Our target is a DUF3168 domain-containing protein from Bacillales. The site we care about is a patch of strands and neighbouring loops, where hydrophobic side chains lie among charged ones.

Here is the target: MTPVMLMMALKEFLVKELADDAATIPAVHLGALPSKTAATRDDPVFPLIIIRPMEGDSDKDESRAQVKLLFGTQSEDDSGFIDVLNLMERVRILLMRQRIIDKKFRIEPDWKWKFLEDQPEPQWICQAVTTWTLPQIRQEVIL

And here is our starting minibinder, 77 residues long: SEKIDEIVDFALELMESEEQKRAFREDVERMKEEFEGKGDEKAELEALKQVIFLNFLASGNLDAYEEAMAFKRKVVQ

Predicted starting complex, target first:
Amino acid sequence: MTPVMLMMALKEFLVKELADDAATIPAVHLGALPSKTAATRDDPVFPLIIIRPMEGDSDKDESRAQVKLLFGTQSEDDSGFIDVLNLMERVRILLMRQRIIDKKFRIEPDWKWKFLEDQPEPQWICQAVTTWTLPQIRQEVIL
Amino acid sequence: SEKIDEIVDFALELMESEEQKRAFREDVERMKEEFEGKGDEKAELEALKQVIFLNFLASGNLDAYEEAMAFKRKVVQ
Repeated sequence: MTPVMLMMALKEFLVKELADDAATIPAVHLGALPSKTAATRDDPVFPLIIIRPMEGDSDKDESRAQVKLLFGTQSEDDSGFIDVLNLMERVRILLMRQRIIDKKFRIEPDWKWKFLEDQPEPQWICQAVTTWTLPQIRQEVIL
Repeated sequence: SEKIDEIVDFALELMESEEQKRAFREDVERMKEEFEGKGDEKAELEALKQVIFLNFLASGNLDAYEEAMAFKRKVVQ
């Protein structure tokens, strides 16, 4: 199992679970936004979530990956930070209730988050670091 | 202005790829053209914040964005 499979499963889960009736669904991106080049100057669409790999390790007993979730919302008023924190809280609740996505990726209970010191208003950003246990490939048994 | 140039140079040092640097320089040039002759340094500094944010958001490196903003605060104070 690779961290890429986790990130794809996570994207699929979040897209499905965050779908509202007619409400705006956050755009969910893997890795980075489509472009950082001058040729693609269109501003990203908010609200958004970016799923980024951070690091991983594996030993004979466990395979683990850290995945950063970046949350962004847009609001013109002074309470715009509430929107981004609520988005993050919705995702946290969804993941911690589910615990296991795609029948094989288990989120650990740790949730480290931070808020940007200099918010790029009218966009509001926060980030959370999550830890996942992945299936381990074992020499005597392969599932 | 000299402040703008100092902040731009600092942000460039935090970028790892030549493609990212080129895109950022082009965005900065467009911003400078937009503000040319207007004499509104405060508005231009706010526009620069957005240019820096969007470029680091696209690469997912918001730690670098925060470093650039800490530097901007020092330059602007």

All the structures and binding effects we discuss are computed rather than measured.

At the start, the binder's third helix lays Phe53 and Leu57 on the hydrophobic patch. Its fourth helix covers target Leu116 and pairs Asp63, Glu66 and Arg73 with opposite charges. Each candidate is built from the best design so far, the working design, and compared with it.

With E26A+L62M, the binder may well bind the target more avidly, the prediction says. In the fourth helix, Leu62 rested against target Leu70 and Leu116; methionine keeps Leu116 and trades Leu70 for Ile125. Its flexible chain may fit this greasy surface better, but the binder also loses Glu26, which grazed target Ala38, so we cannot assign the credit. Both edits enter the working design.

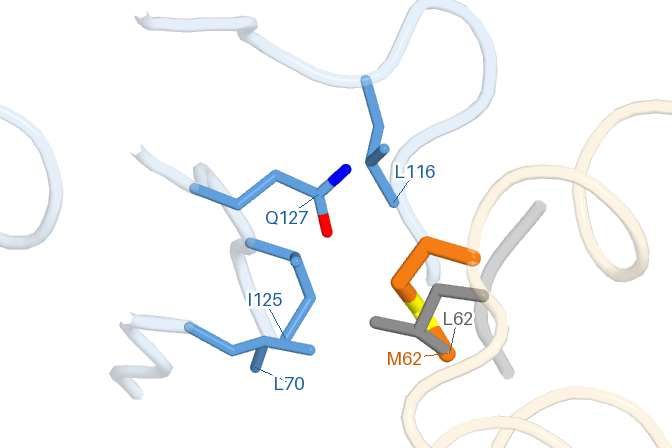
L62M is shown with the old side chain in gray, the new one in orange, and target Leu70, Leu116, Ile125 and Gln127 in blue. Each close-up shows one of several predicted models, with close polar atoms joined by dashes; the text counts only contacts that most of the models share.

The A23Q+M62N candidate shows sharply reduced predicted binding. The binder's Gln23, in the second helix, only brushes target Lys36 and Arg41. Its Asn62 meets target Leu70 but gives up Leu116 and Ile125. A short polar amide is probably a poor match for those hydrocarbon neighbours.

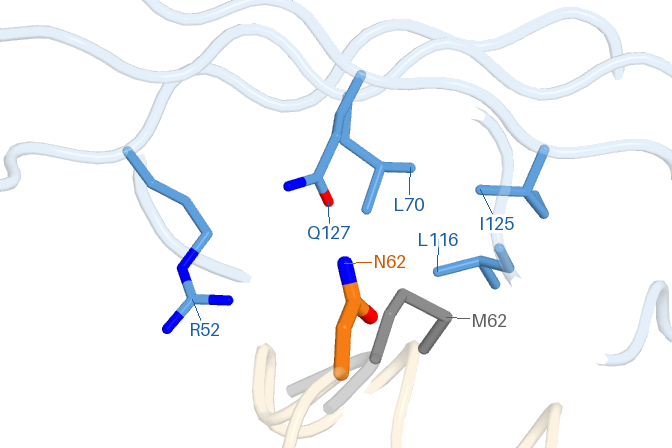
M62N is shown with target Leu70, Leu116 and Ile125.

For E19D+L57F, computed affinity decreases. Binder position 19 loses a faint touch on target Thr37. The new ring at 57 keeps target Phe46 and Ile50, leaves Leu70, and adds Leu33, Leu48 and Ile125, while binder Met62 loses its own hold on Ile125. Perhaps the larger side chain gains its contacts by crowding a neighbour.

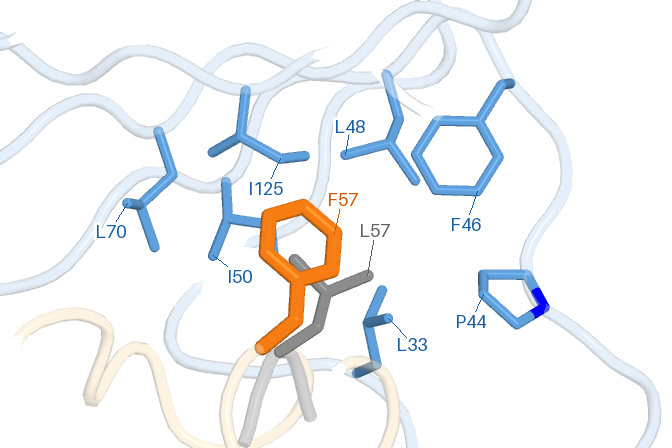
L57F is shown among target Leu33, Phe46, Leu48, Ile50, Leu70 and Ile125.

The D63L+R73L candidate probably binds worse, as modelled. Binder Asp63 formed a salt bridge with target Lys114, as did binder Arg73 with target Asp118, and neither leucine finds a lasting partner. Binder Lys49 now pairs with that aspartate, apparently without making up the loss.

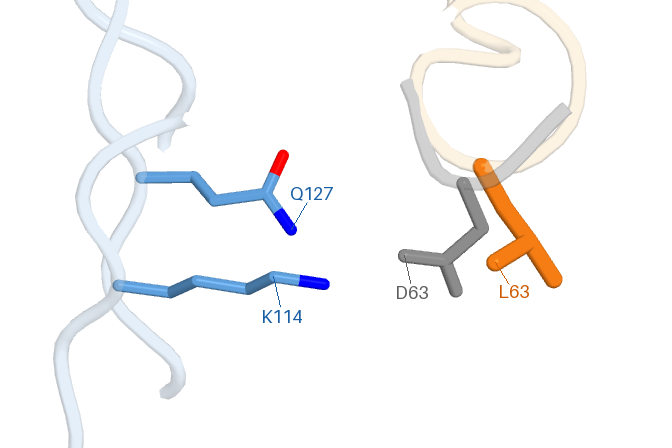
D63L is shown with target Lys114 and Gln127.

If we engineer in Q50M+E66Q+M69W, the target is expected to find the binder a much looser partner. Binder position 50, in the third helix, loses hydrogen bonds to target Gln123 and the Pro120 backbone. Binder Gln66 still lies on target Leu116, but lacks glutamate's salt bridge to Lys114 and hydrogen bond to the Glu117 backbone. Tryptophan at 69 leans on target Asp118, as methionine did. The lost polar contacts are plausible culprits, though the edits are entangled.

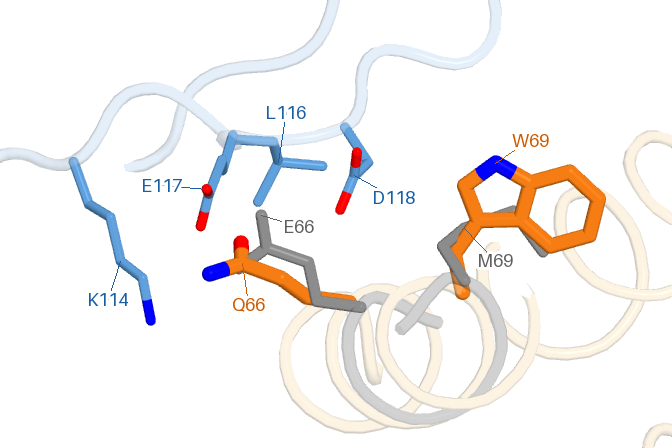
E66Q+M69W is shown with target Lys114, Leu116, Glu117 and Asp118.

In this model, F53L+L57E+R73Q appears to leave the binder far worse at binding. The complex cannot be placed reliably, so we have only the old contacts to go on. Binder Phe53 sat against target Phe46, Pro120, Gln123 and Ile125, and binder Leu57 against Phe46, Ile50 and Leu70. Shrinking one and charging the other could undo the hydrophobic centre, while R73Q removes the charge that paired with target Asp118.

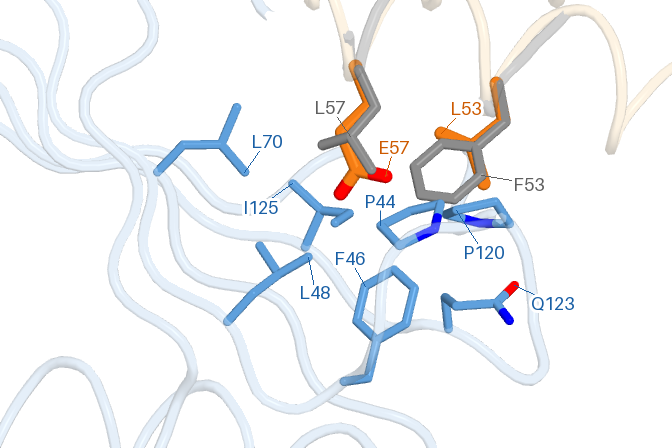
F53L+L57E is laid onto the working design's pose, beside target Phe46, Leu70, Pro120 and Ile125.

With A23K+Q50M, the modelled binder may well bind just as before. Its Lys23 skims target Thr37 and Ala38. Its Met50 swaps hydrogen bonds for packing against target Pro120, and its Asp63 gains a salt bridge to target Lys68. We keep the working design, but now suspect that the earlier large loss involving Q50M owes more to E66Q or M69W.

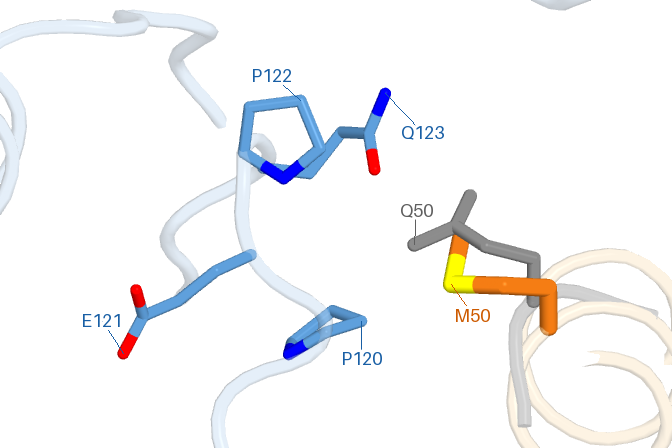
Q50M is shown with target Pro120, Glu121, Pro122 and Gln123.

The Q50K+R73H candidate is predicted to bind about equally. Binder Lys50 keeps the hydrogen bond to target Gln123, though not the one to the Pro120 backbone. Binder His73 hydrogen-bonds to target Asp118, and binder Lys49 takes over the salt bridge. Keeping that aspartate supplied with polar partners may be why little changes. Neither edit is adopted.

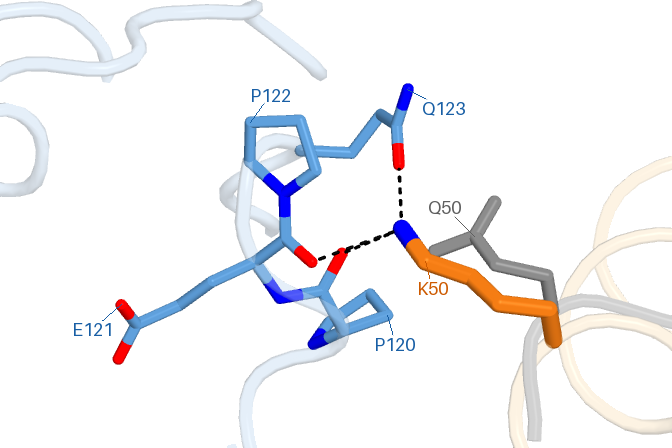
Q50K is shown beside target Pro120 through Gln123.

For M69Q+R73A, predicted affinity falls. Binder Gln69 still rests on target Asp118, but alanine at 73 cannot reach it, and binder Tyr65 stops packing there. The binder's Lys49 steps in again. The contrast with histidine suggests that a polar contact from position 73 matters, although M69Q may contribute.

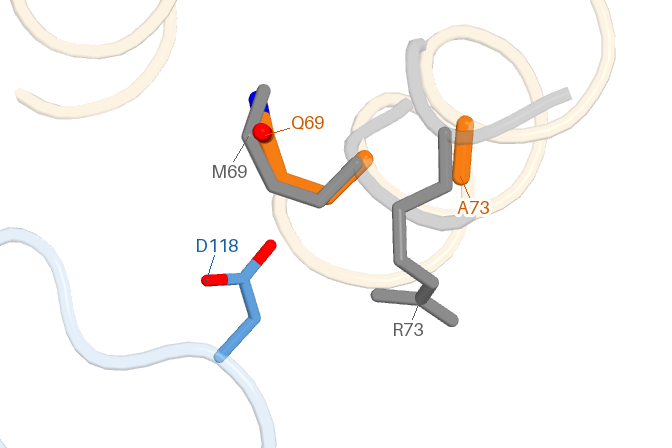
M69Q+R73A is shown with target Asp118.

The E19H+E66D candidate probably binds worse, by the computation. Binder His19 merely grazes target Ser35. Binder Asp66 holds on to target Leu116 and the Glu117 backbone but loses Lys114, so the same charge on a shorter chain seems insufficient. The binder's Leu57 and Met62 also lose some packing, even as its Asp63 gains polar partners.

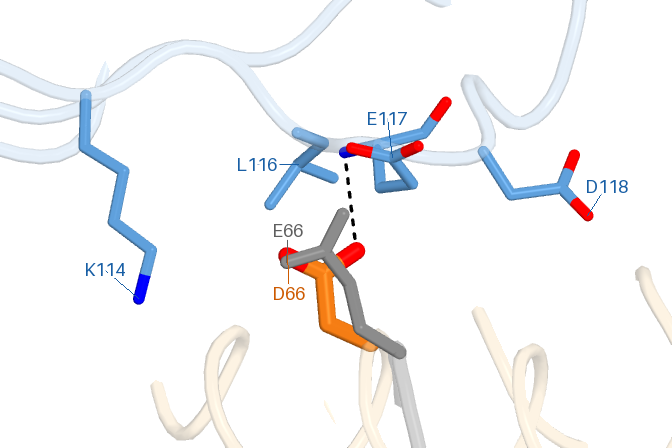
E66D is shown with target Lys114, Leu116, Glu117 and Asp118.

If we build in K49L+A58L+E66M, the target is predicted to find a far looser partner. Binder position 49 loses its hydrogen bond to the backbone of target Gln119, and position 58 exchanges a faint contact with target Leu33 for one with Lys36. Binder Met66 lies against target Lys114 and Leu116, with no salt bridge or backbone hydrogen bond. Hydrophobic contact seems a poor substitute for these polar links.

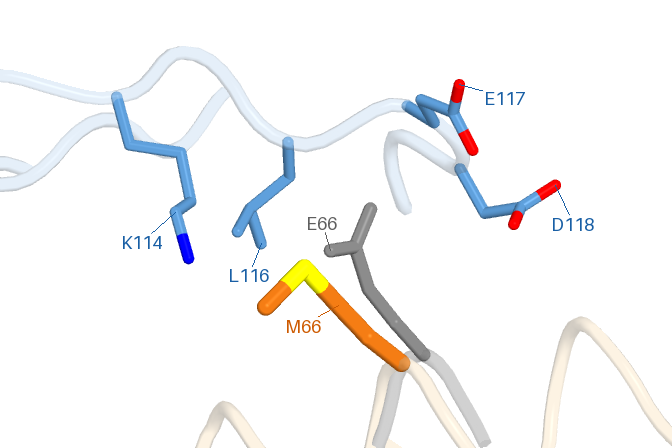
E66M is shown beside target Lys114, Leu116 and Glu117.

In this model, E36K+L54K+S59V appears to leave the binder better at binding. In the third helix, Lys54 preserves leucine's packing against target Pro44 and adds a salt bridge to Asp43. Lysine can do both because it carries a charge at the end of a hydrocarbon stem. Binder Val59 keeps its backbone hydrogen bond to target Arg52, binder Gly60 regains one, and the binder's own Lys36, in a loop, makes no lasting contact. The new salt bridge is an attractive explanation, but it is never tested alone. All three edits join the working design.

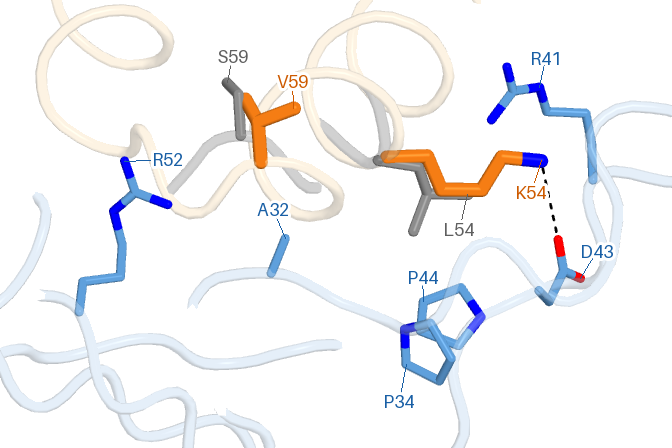
L54K+S59V is shown with target Asp43, Pro44 and Arg52.

With E29A+E41L, the binder may well bind as it did, according to the prediction. These positions, in the second and third helices, have no persistent target contact before or after, which fits the outcome. The working design stays.

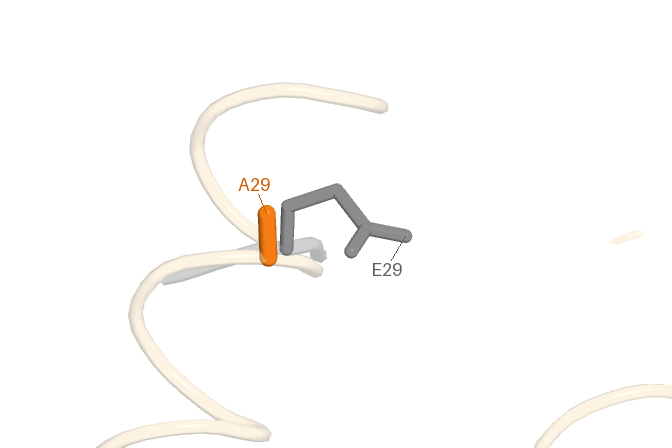
E29A is shown, with no target residue close enough to draw.

The A47S+F71Y candidate shows essentially unchanged computed binding. Each edit adds a hydroxyl, in the third and fourth helices respectively, where neither the old nor the new side chain engages the target. Neither is carried forward.

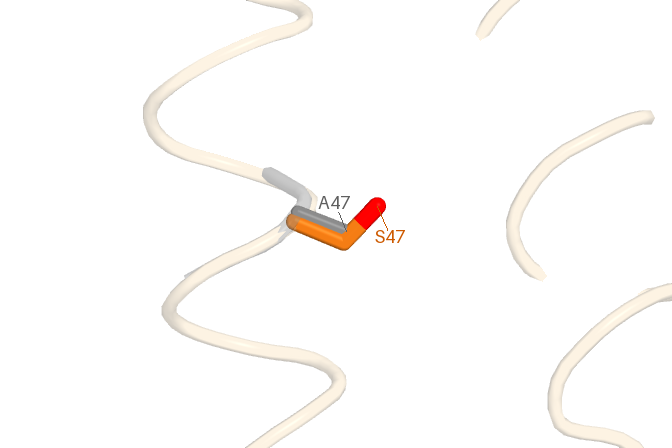
A47S is shown, with no target residue within drawing range.

For K49R+A58R+V59I, modelled affinity decreases. Binder Arg49 keeps the backbone of target Gln119 and adds Pro120 and Glu121, while binder Ile59 retains its backbone bond to target Arg52. Binder Arg58 reaches target Leu33, Arg41 and Asp42, but alanine's backbone-to-backbone hydrogen bond with Leu33 disappears. That loss may matter; otherwise, these richer contacts do not explain the decline.

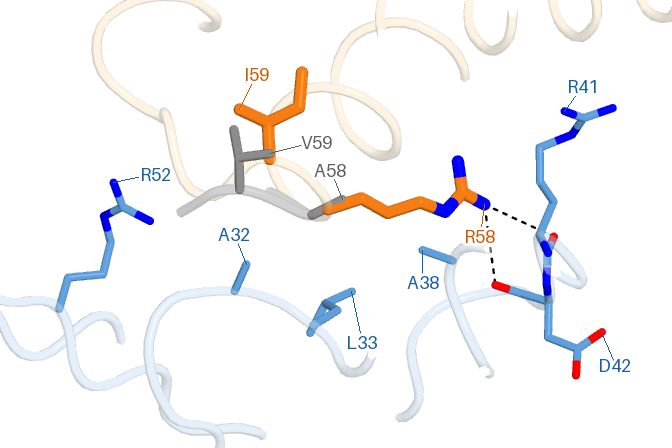
A58R+V59I is shown with target Leu33, Arg41, Asp42 and Arg52.

The F53L+K54A+A58L candidate is expected to bind far worse. No trustworthy arrangement of the complex emerges. The edits remove the ring that sat on target Phe46 and Pro120, delete the charge facing target Asp43, and add bulk beside target Leu33. Any could contribute, though both candidates that lack a reliable placement share F53L.

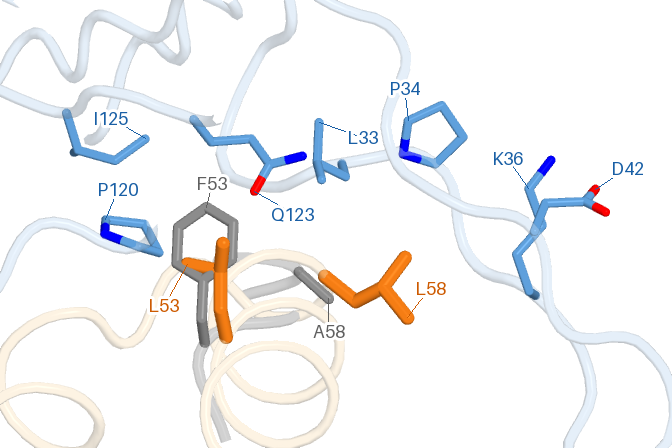
F53L+A58L is shown with target Leu33, Pro120, Gln123 and Ile125.

So our best design carries E26A+E36K+L54K+S59V+L62M, and is predicted to bind far better than the start, with a confidently modelled interface.

Here is its sequence: SEKIDEIVDFALELMESEEQKRAFRADVERMKEEFKGKGDEKAELEALKQVIFKNFLAVGNMDAYEEAMAFKRKVVQ

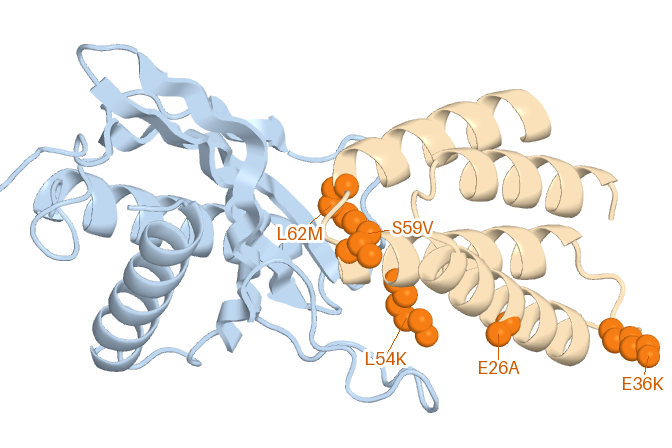
The whole final complex is shown with the target in pale blue, the binder in pale orange, and side chains that differ from the start as orange spheres.

What, then, does this target want? The predictions favor a hydrophobic centre on the binder: an aromatic Phe53, a moderately sized Leu57 and a flexible Met62, together covering target Phe46, Ile50, Leu70, Leu116 and Ile125. Around it they favor matched charges, with binder Lys54 facing target Asp43, binder Asp63 and Glu66 facing target Lys114, and arginine or a hydrogen-bonding histidine at 73 facing target Asp118. They also favor keeping the backbone hydrogen bonds from binder positions 58 to 60 to target Leu33 and Arg52, with a small residue at 58. Binder position 50 appears more forgiving.

Since every edit came with others, the cautions are inferences too. The predictions steer us away from shrinking binder position 53, enlarging or charging 57, adding bulk at 58, making 62 polar, shortening or neutralizing 66, and replacing the charged rim with hydrophobic side chains.